# Shaping a nanobody against a Nudix hydrolase domain

The target is a Nudix hydrolase domain-containing protein from the Patescibacteria group.

Target sequence: MKTGRKTEIAAVVLIVTPLGIPLVRDPAKPSPIFWKLPGGHGEAGEDARMCAVREAKEETGLDLSDSELKEVDVMAKDSHTLTIFQAKLSSLEGLRKQGNEGEEVRVFSPHEVLFLKDFMPNHYSAVLHILMELTKAT

Starting nanobody, numbered sequentially rather than by an antibody scheme: QVQLVESGGGLVQAGDSLRLSCAASGRTSSIRRMGWFRQAPGKERERVASIKLSDGSTDYADSVKGRFTISRDNAKRTLYLQMNTLKPEDTAVYYCAALVYDRNVYWGQGTQVTVSS

Co-folded model of the target and the binder:
Amino acid sequence: MKTGRKTEIAAVVLIVTPLGIPLVRDPAKPSPIFWKLPGGHGEAGEDARMCAVREAKEETGLDLSDSELKEVDVMAKDSHTLTIFQAKLSSLEGLRKQGNEGEEVRVFSPHEVLFLKDFMPNHYSAVLHILMELTKAT
Amino acid sequence: QVQLVESGGGLVQAGDSLRLSCAASGRTSSIRRMGWFRQAPGKERERVASIKLSDGSTDYADSVKGRFTISRDNAKRTLYLQMNTLKPEDTAVYYCAALVYDRNVYWGQGTQVTVSS
Repeated sequence: MKTGRKTEIAAVVLIVTPLGIPLVRDPAKPSPIFWKLPGGHGEAGEDARMCAVREAKEETGLDLSDSELKEVDVMAKDSHTLTIFQAKLSSLEGLRKQGNEGEEVRVFSPHEVLFLKDFMPNHYSAVLHILMELTKAT
Repeated sequence: QVQLVESGGGLVQAGDSLRLSCAASGRTSSIRRMGWFRQAPGKERERVASIKLSDGSTDYADSVKGRFTISRDNAKRTLYLQMNTLKPEDTAVYYCAALVYDRNVYWGQGTQVTVSS
């Protein structure tokens, strides 16, 4: 009678620091390997914020548990909803060069991200306006 | 500090060529990298091509490799995008961008390219 499908959630986060923006990629994936915002699919009982905080810690070592996460976009996908957050950190304390599943972690300046070759297109479109603001001449 | 003005857009047929220009003025000696970006209606903006001014190295999106060529005329302070074998999928507003001192990015106003089949 009624179709009630549980929509899986996913979340990613643009982490802005004075030293740059950490991005991740999985070098084991087939080419082209995209740089991505830290994040992933939610676990049972998580909302988008909880997912983003857990995934950032797992993939980059950065602790966002006390941070304000601002929603910058929400994208409905066939099987899940992807929330894109922005967070600010004052430092990269705790940053790891490799995530728990072997993800490569690298820090980019905002203008490097703007010109970055293989950056995940839907993440790019969601955060482009922020990158433009961060690189605006004063 | 830096002003960028694109020109050369227009309406063309599939298979045609078109050359975009981006005239840079102001404090252009501080530019370290330039590039072309594009945004089709209802689609994500994407990087098309870039050139590093110090060594001339170039980089292209996979969708345009072999068809588009980025180049620069240092004497005229002009960035070019030669677009060959145009496809309807190349229809977009094309933007010029310049990175200054590896910190600030300046953008042009954009020029429309429309490719009809």

Every structure and binding outcome here comes from calculation, not from experiment.

## CDR1, CDR3 and the target helix at H111

Problem: In step 1, what does R33Q+R103L+V105T, spanning CDR1 and CDR3, do to the starting nanobody?

Solution: Predicted binding is improved. Q33 keeps the arginine's packing on target F115 and adds a hydrogen bond to its backbone. L103, replacing a barely engaged arginine, packs on target E112 and bonds to target H111 through its backbone. T105 trades valine's contacts with target L114 and T135 for hydrogen bonds to H111 and packing on F115. Framework R47 also gains bonds to the target backbone. No single replacement can take the credit yet. This design becomes the template, the best so far, on which the next step builds.

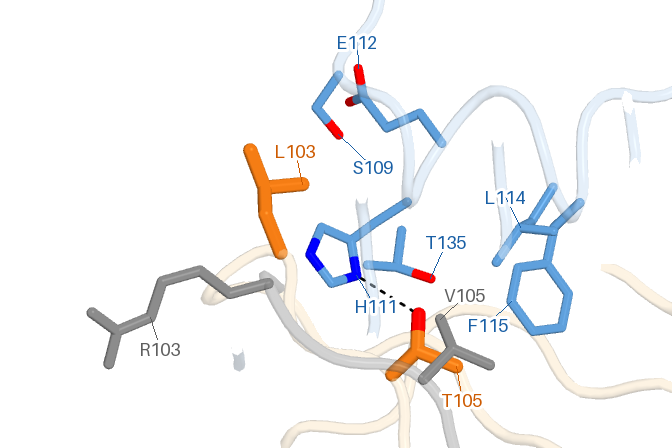
V105T and R103L near target H111, E112, L114, F115 and T135, with old side chains gray, new ones orange and target residues blue. Only one of the repeated predictions is pictured each time, with dashes for its possible hydrogen bonds; the description keeps to bonds found in a majority of the models.

Problem: Step 2 tries G35E in CDR1. How does glutamate fare in place of glycine?

Solution: Computed binding goes down sharply, and the template stays. G35 only grazes target F115, and the variant has no reliable bound structure. Glycine may leave space that a long, charged side chain cannot occupy.

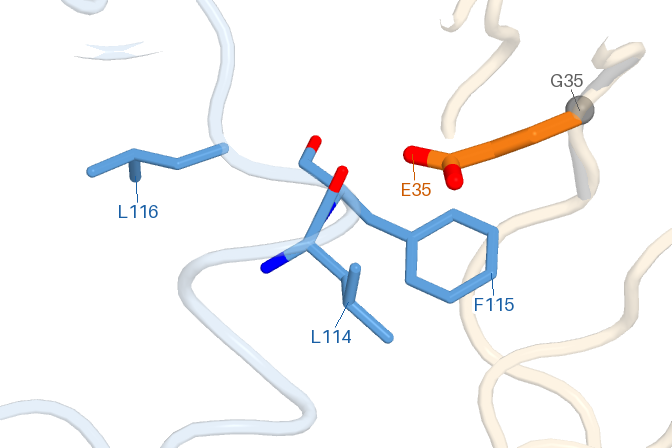
G35E, overlaid on the template's pose, near target L114, F115 and L116.

Problem: What follows from L99Q+V100T, both in CDR3, in step 3?

Solution: The pair is favored by the calculation and joins the template. L99 packed on target H111, E112 and F115. Q99 keeps the F115 contact and hydrogen-bonds to the H111 backbone, while position 100 stays off the target. Elsewhere, framework packing on target L114 and L128 grows, though binder R32 loses a salt bridge to E112 and Q33 loses its hydrogen bond. Glutamine's ability to both pack and bond is a plausible explanation, but V100T may contribute.

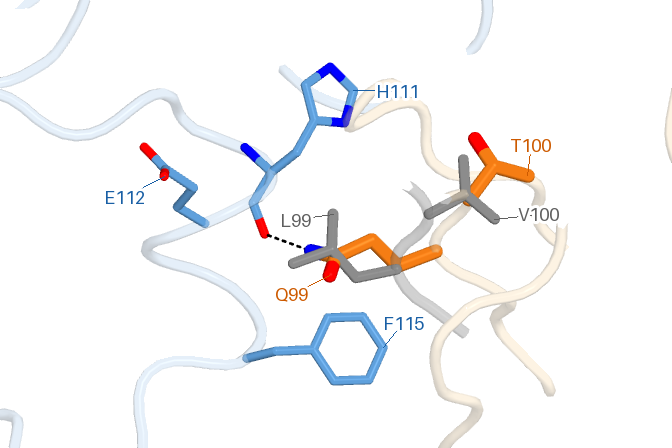
L99Q and V100T with target H111, E112 and F115.

## CDR2, CDR1 and the target loop at K117

Problem: Step 4 makes D59N in CDR2. Does removing this charge matter?

Solution: Predicted binding is reduced, so D59 stays. The aspartate lies against target K117, which the similarly sized but neutral asparagine hardly reaches. Weaker attraction to the positive lysine may contribute, although the template shows packing here rather than a salt bridge.

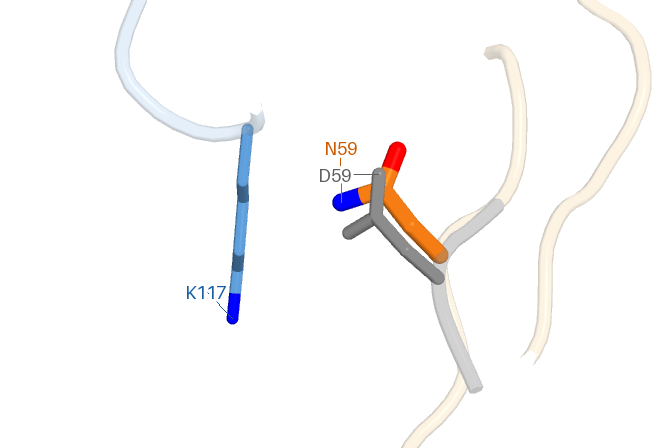
D59N beside target K117.

Problem: What happens in step 5, with G35D+D59S?

Solution: The calculation strongly disfavors the pair, and it is dropped. No dependable pose emerges to compare with G35 near target F115 or D59 on target K117. Another acid at position 35 is a reasonable suspect, but the serine's share cannot be separated.

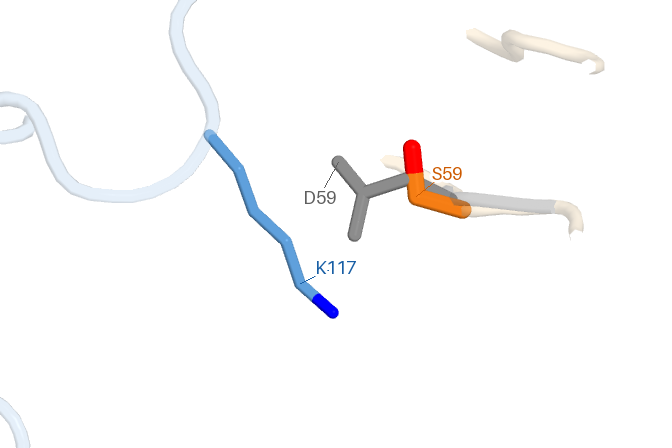
D59S, overlaid on the template's pose, beside target K117.

Problem: Step 6 combines S29P in CDR1 with S54E in CDR2. What is the effect?

Solution: The combination is expected to enhance affinity, and both replacements are carried forward. Neither position holds a lasting target contact before or after, so contacts do not explain the gain. Proline can stiffen a loop and glutamate shifts surface charge, but either explanation is speculative.

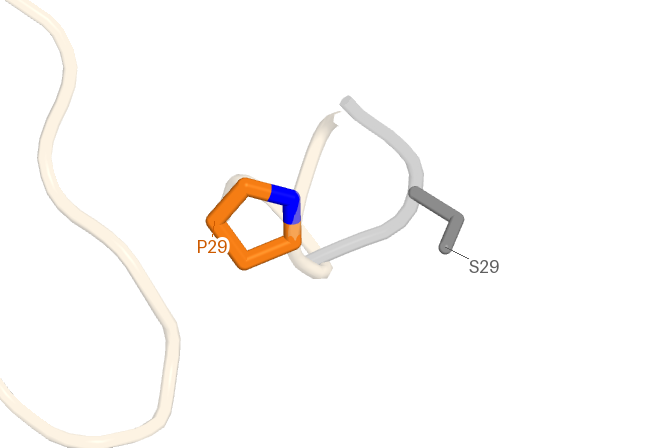
S29P, with the earlier binder overlaid on the new pose and no target residue close enough to show.

Problem: How does I31V, a slightly shorter side chain in CDR1, fare in step 7?

Solution: Predicted binding is essentially unchanged, and the template keeps I31. Neither residue steadily touches the target, which fits the neutral result.

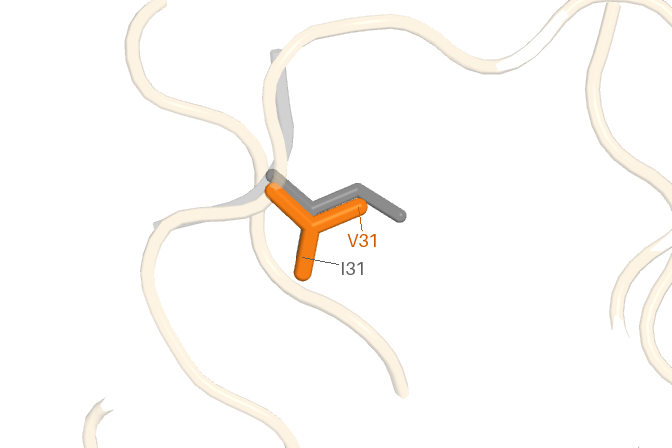
I31V, with no target residue close enough to show.

## CDR3 and its neighbors around H111 and E112

Problem: In step 8, what comes of G35F+T105I?

Solution: Computed binding falls steeply, and the template stands. The variant cannot be placed on the target with confidence. Phenylalanine adds bulk near target F115, while isoleucine lacks the hydroxyl that T105 offers target H111. Either could be responsible.

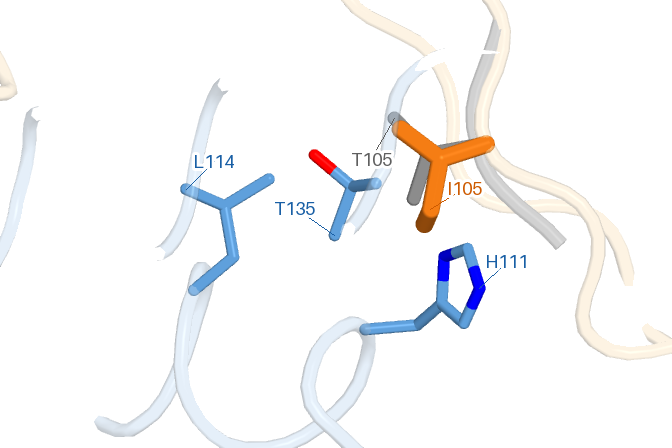
T105I, overlaid on the template's pose, near target H111, L114 and T135.

Problem: Step 9 tests Q33Y+L103K. How do an aromatic ring and a positive charge fare?

Solution: Computed binding stays about level, so neither is adopted. Y33 packs on target F115, as glutamine did. K103 retains leucine's backbone bond to target H111 and its packing on target E112, and adds a salt bridge to that glutamate. The bridge brings no net gain in this pair, perhaps because water competes for the charges or because Y33 offsets it.

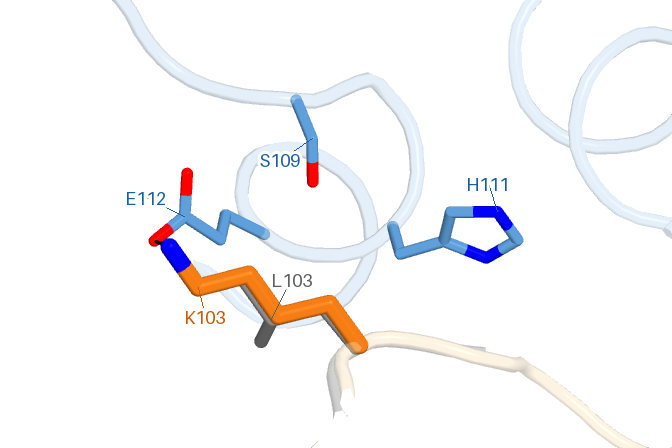
L103K with target S109, H111 and E112.

Problem: What does S50I+D59Y+Q99I, across CDR2 and CDR3, do in step 10?

Solution: It is expected to reduce affinity greatly and is set aside. I50 still packs on target F115, and Y59 on target K117. I99 touches target H111 and F115 but cannot make glutamine's hydrogen bond. Framework R47 also loses its packing on F115 and its bond to that residue's backbone, and framework E44 loses a bond to target S125. The extra hydrophobic bulk seems a poor trade for these contacts, though no one replacement is isolated.

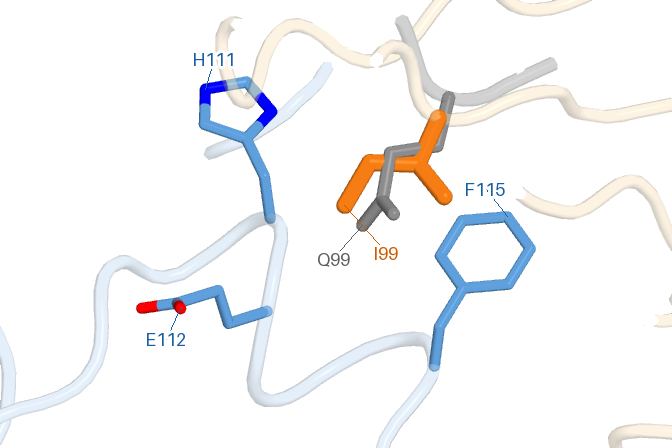
Q99I with target H111, E112 and F115.

Problem: Step 11 introduces two tyrosines, D59Y+L103Y. What is the result?

Solution: The calculation shows no clear preference, and the template is retained. Y59 has no steady contact with target K117, but neighboring binder T58 gains a backbone hydrogen bond to it. Y103 packs on target E112 without leucine's bond to target H111. An acid at 59 is therefore not indispensable, and D59Y alone seems unlikely to explain step 10.

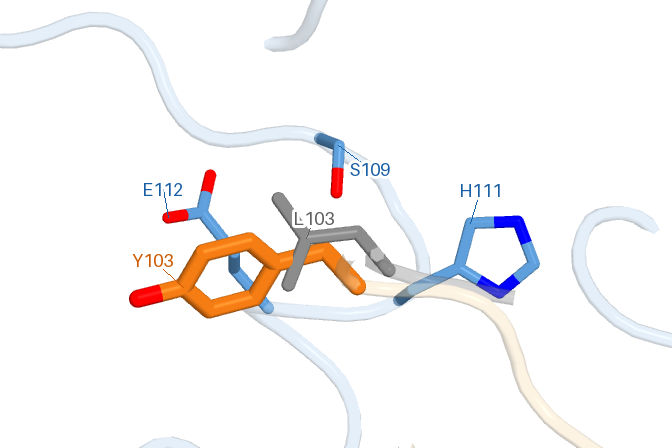
L103Y with target S109, H111 and E112.

Problem: How does CDR3 respond to N104G+T105R in step 12?

Solution: Predicted binding is much reduced, and both are discarded. N104 only brushed target H111, whereas T105 bonded to it and packed on target T135. With no trustworthy pose, the cause is uncertain: arginine may be too long for the site, or glycine may loosen the loop.

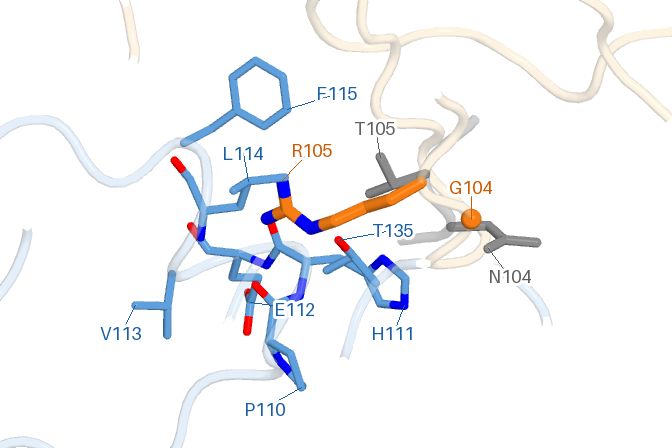
T105R and N104G, overlaid on the template's pose, near target P110 through F115 and T135.

Problem: Step 13 restores three starting residues with Q33R+Q99L+T105V. What changes?

Solution: Computed binding goes down by a wide margin, leaving the template in place. R33 still packs on target F115, and L99 and V105 both touch target H111, but the hydrogen bonds that Q99 and T105 made to H111 are gone. Binder R32 regains its salt bridge to target E112, evidently without compensating.

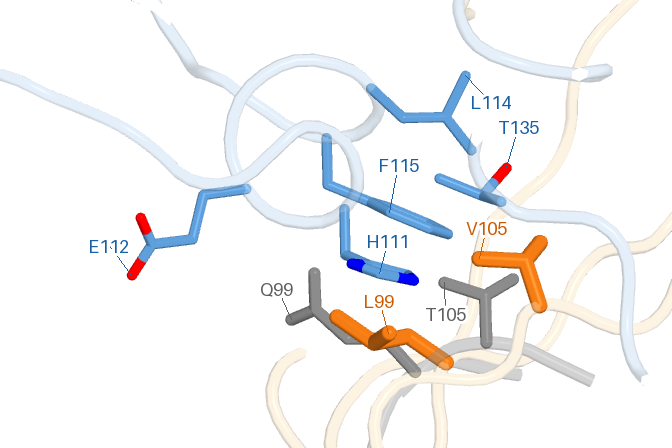
T105V and Q99L with target H111, E112, L114, F115 and T135.

Problem: What does T105V do by itself, in step 14?

Solution: It is disfavored by the calculation, so T105 stays. Valine packs on target H111, L114 and T135 but makes none of threonine's hydrogen bonds to H111. The two residues have nearly the same shape, which points to the hydroxyl as the useful feature. The drop is milder than in step 13, suggesting that Q33R, Q99L or both added to that loss.

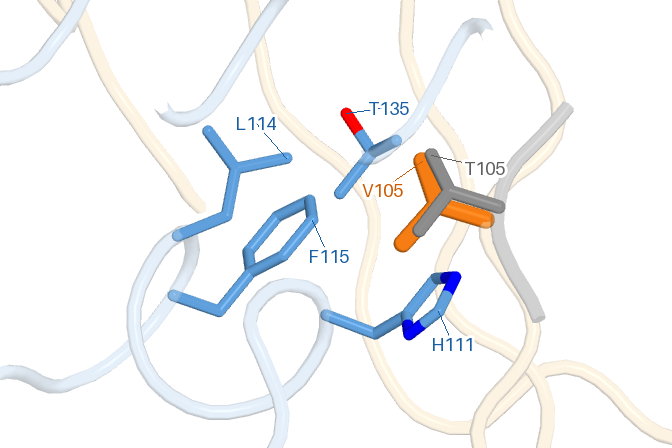
T105V with target H111, L114, F115 and T135.

## Around target F115, from CDR1 to CDR3 and CDR2

Problem: Step 15 makes M34L in CDR1. Does exchanging one hydrophobic residue for another register?

Solution: Computed binding goes up, and L34 enters the template. Both residues make only glancing contact with target F115. The visible change is in the framework, where R45 gains packing and hydrogen bonds with target S125, while losing contact with target M132. Binder E44 gives up its own S125 bond and no longer sits close to the like-charged target D73. Leucine may act indirectly, by adjusting how the nanobody sits.

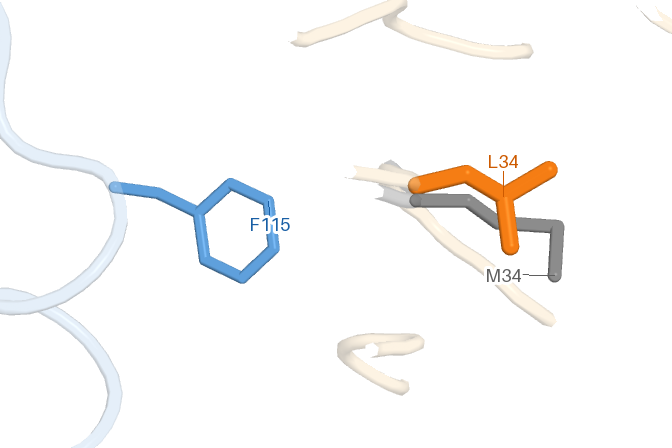
M34L near target F115.

Problem: In step 16, how do two CDR3 histidines, L103H+T105H, fare?

Solution: They are expected to reduce affinity substantially, and neither is kept. L103 packed on target E112, while T105 bonded to target H111 and packed on target L114. The variant's placement is unreliable. Since position 103 has accepted other large residues, the ring at 105 is the likelier problem.

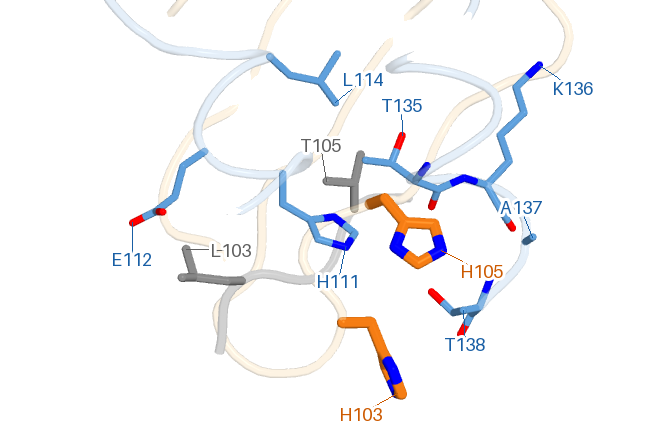
T105H and L103H, overlaid on the template's pose, near target H111, E112, L114 and T135 through T138.

Problem: What does S50R+D59P do to CDR2 in step 17?

Solution: Predicted binding is severely reduced, and the template is kept. No convincing complex forms in the calculation. Arginine could crowd the spot where S50 meets target F115, and proline could distort the backbone where D59 meets target K117.

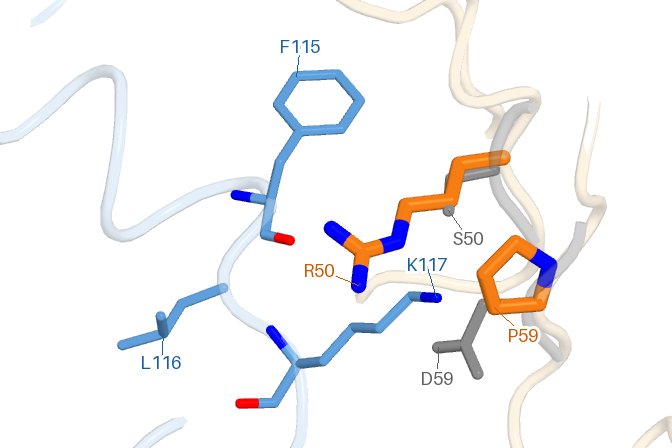
S50R and D59P, overlaid on the template's pose, near target F115, L116 and K117.

## What the target wants from a binder

The best design overall is the template from step 15, carrying S29P+R33Q+M34L+S54E+L99Q+V100T+R103L+V105T. Its interface is confidently modelled, and its predicted binding is far better than that of the starting nanobody.

Final sequence: QVQLVESGGGLVQAGDSLRLSCAASGRTPSIRQLGWFRQAPGKERERVASIKLEDGSTDYADSVKGRFTISRDNAKRTLYLQMNTLKPEDTAVYYCAAQTYDLNTYWGQGTQVTVSS

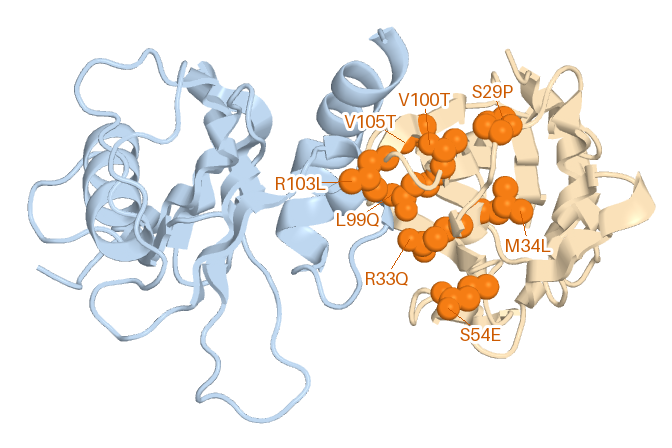
The final complex, with the target pale blue, the binder pale orange and side chains that differ from the start shown as orange spheres.

The predictions favor a binder that surrounds target F115 and supplies hydrogen bonds nearby. Binder Q33, F37, R47, S50 and Q99 all pack on F115, and R47 bonds to the target backbone from L114 to L116. At target H111, the calculation prefers polar partners: a small hydroxyl-bearing threonine at 105, supported by a direct comparison with valine, and glutamine at 99, supported only by combined replacements.

The framework carries much of the remaining modelled interface. R45 engages target S125, L128 and H129, while aromatic F37, Y95 and W107 together cover target L114, L128 and M132. These positions were never varied, so their importance is inferred from contacts.

Position 103 appears flexible, and aspartate beats asparagine at 59 without being essential. Leucine at 34 and the P29/E54 pair are favored despite little or no direct contact. The predictions argue against replacing G35, putting hydrophobic or bulky residues at 105, or giving up Q99's hydrogen bond for packing alone. Larger residues at 50 also call for caution, although they were only tried alongside other replacements.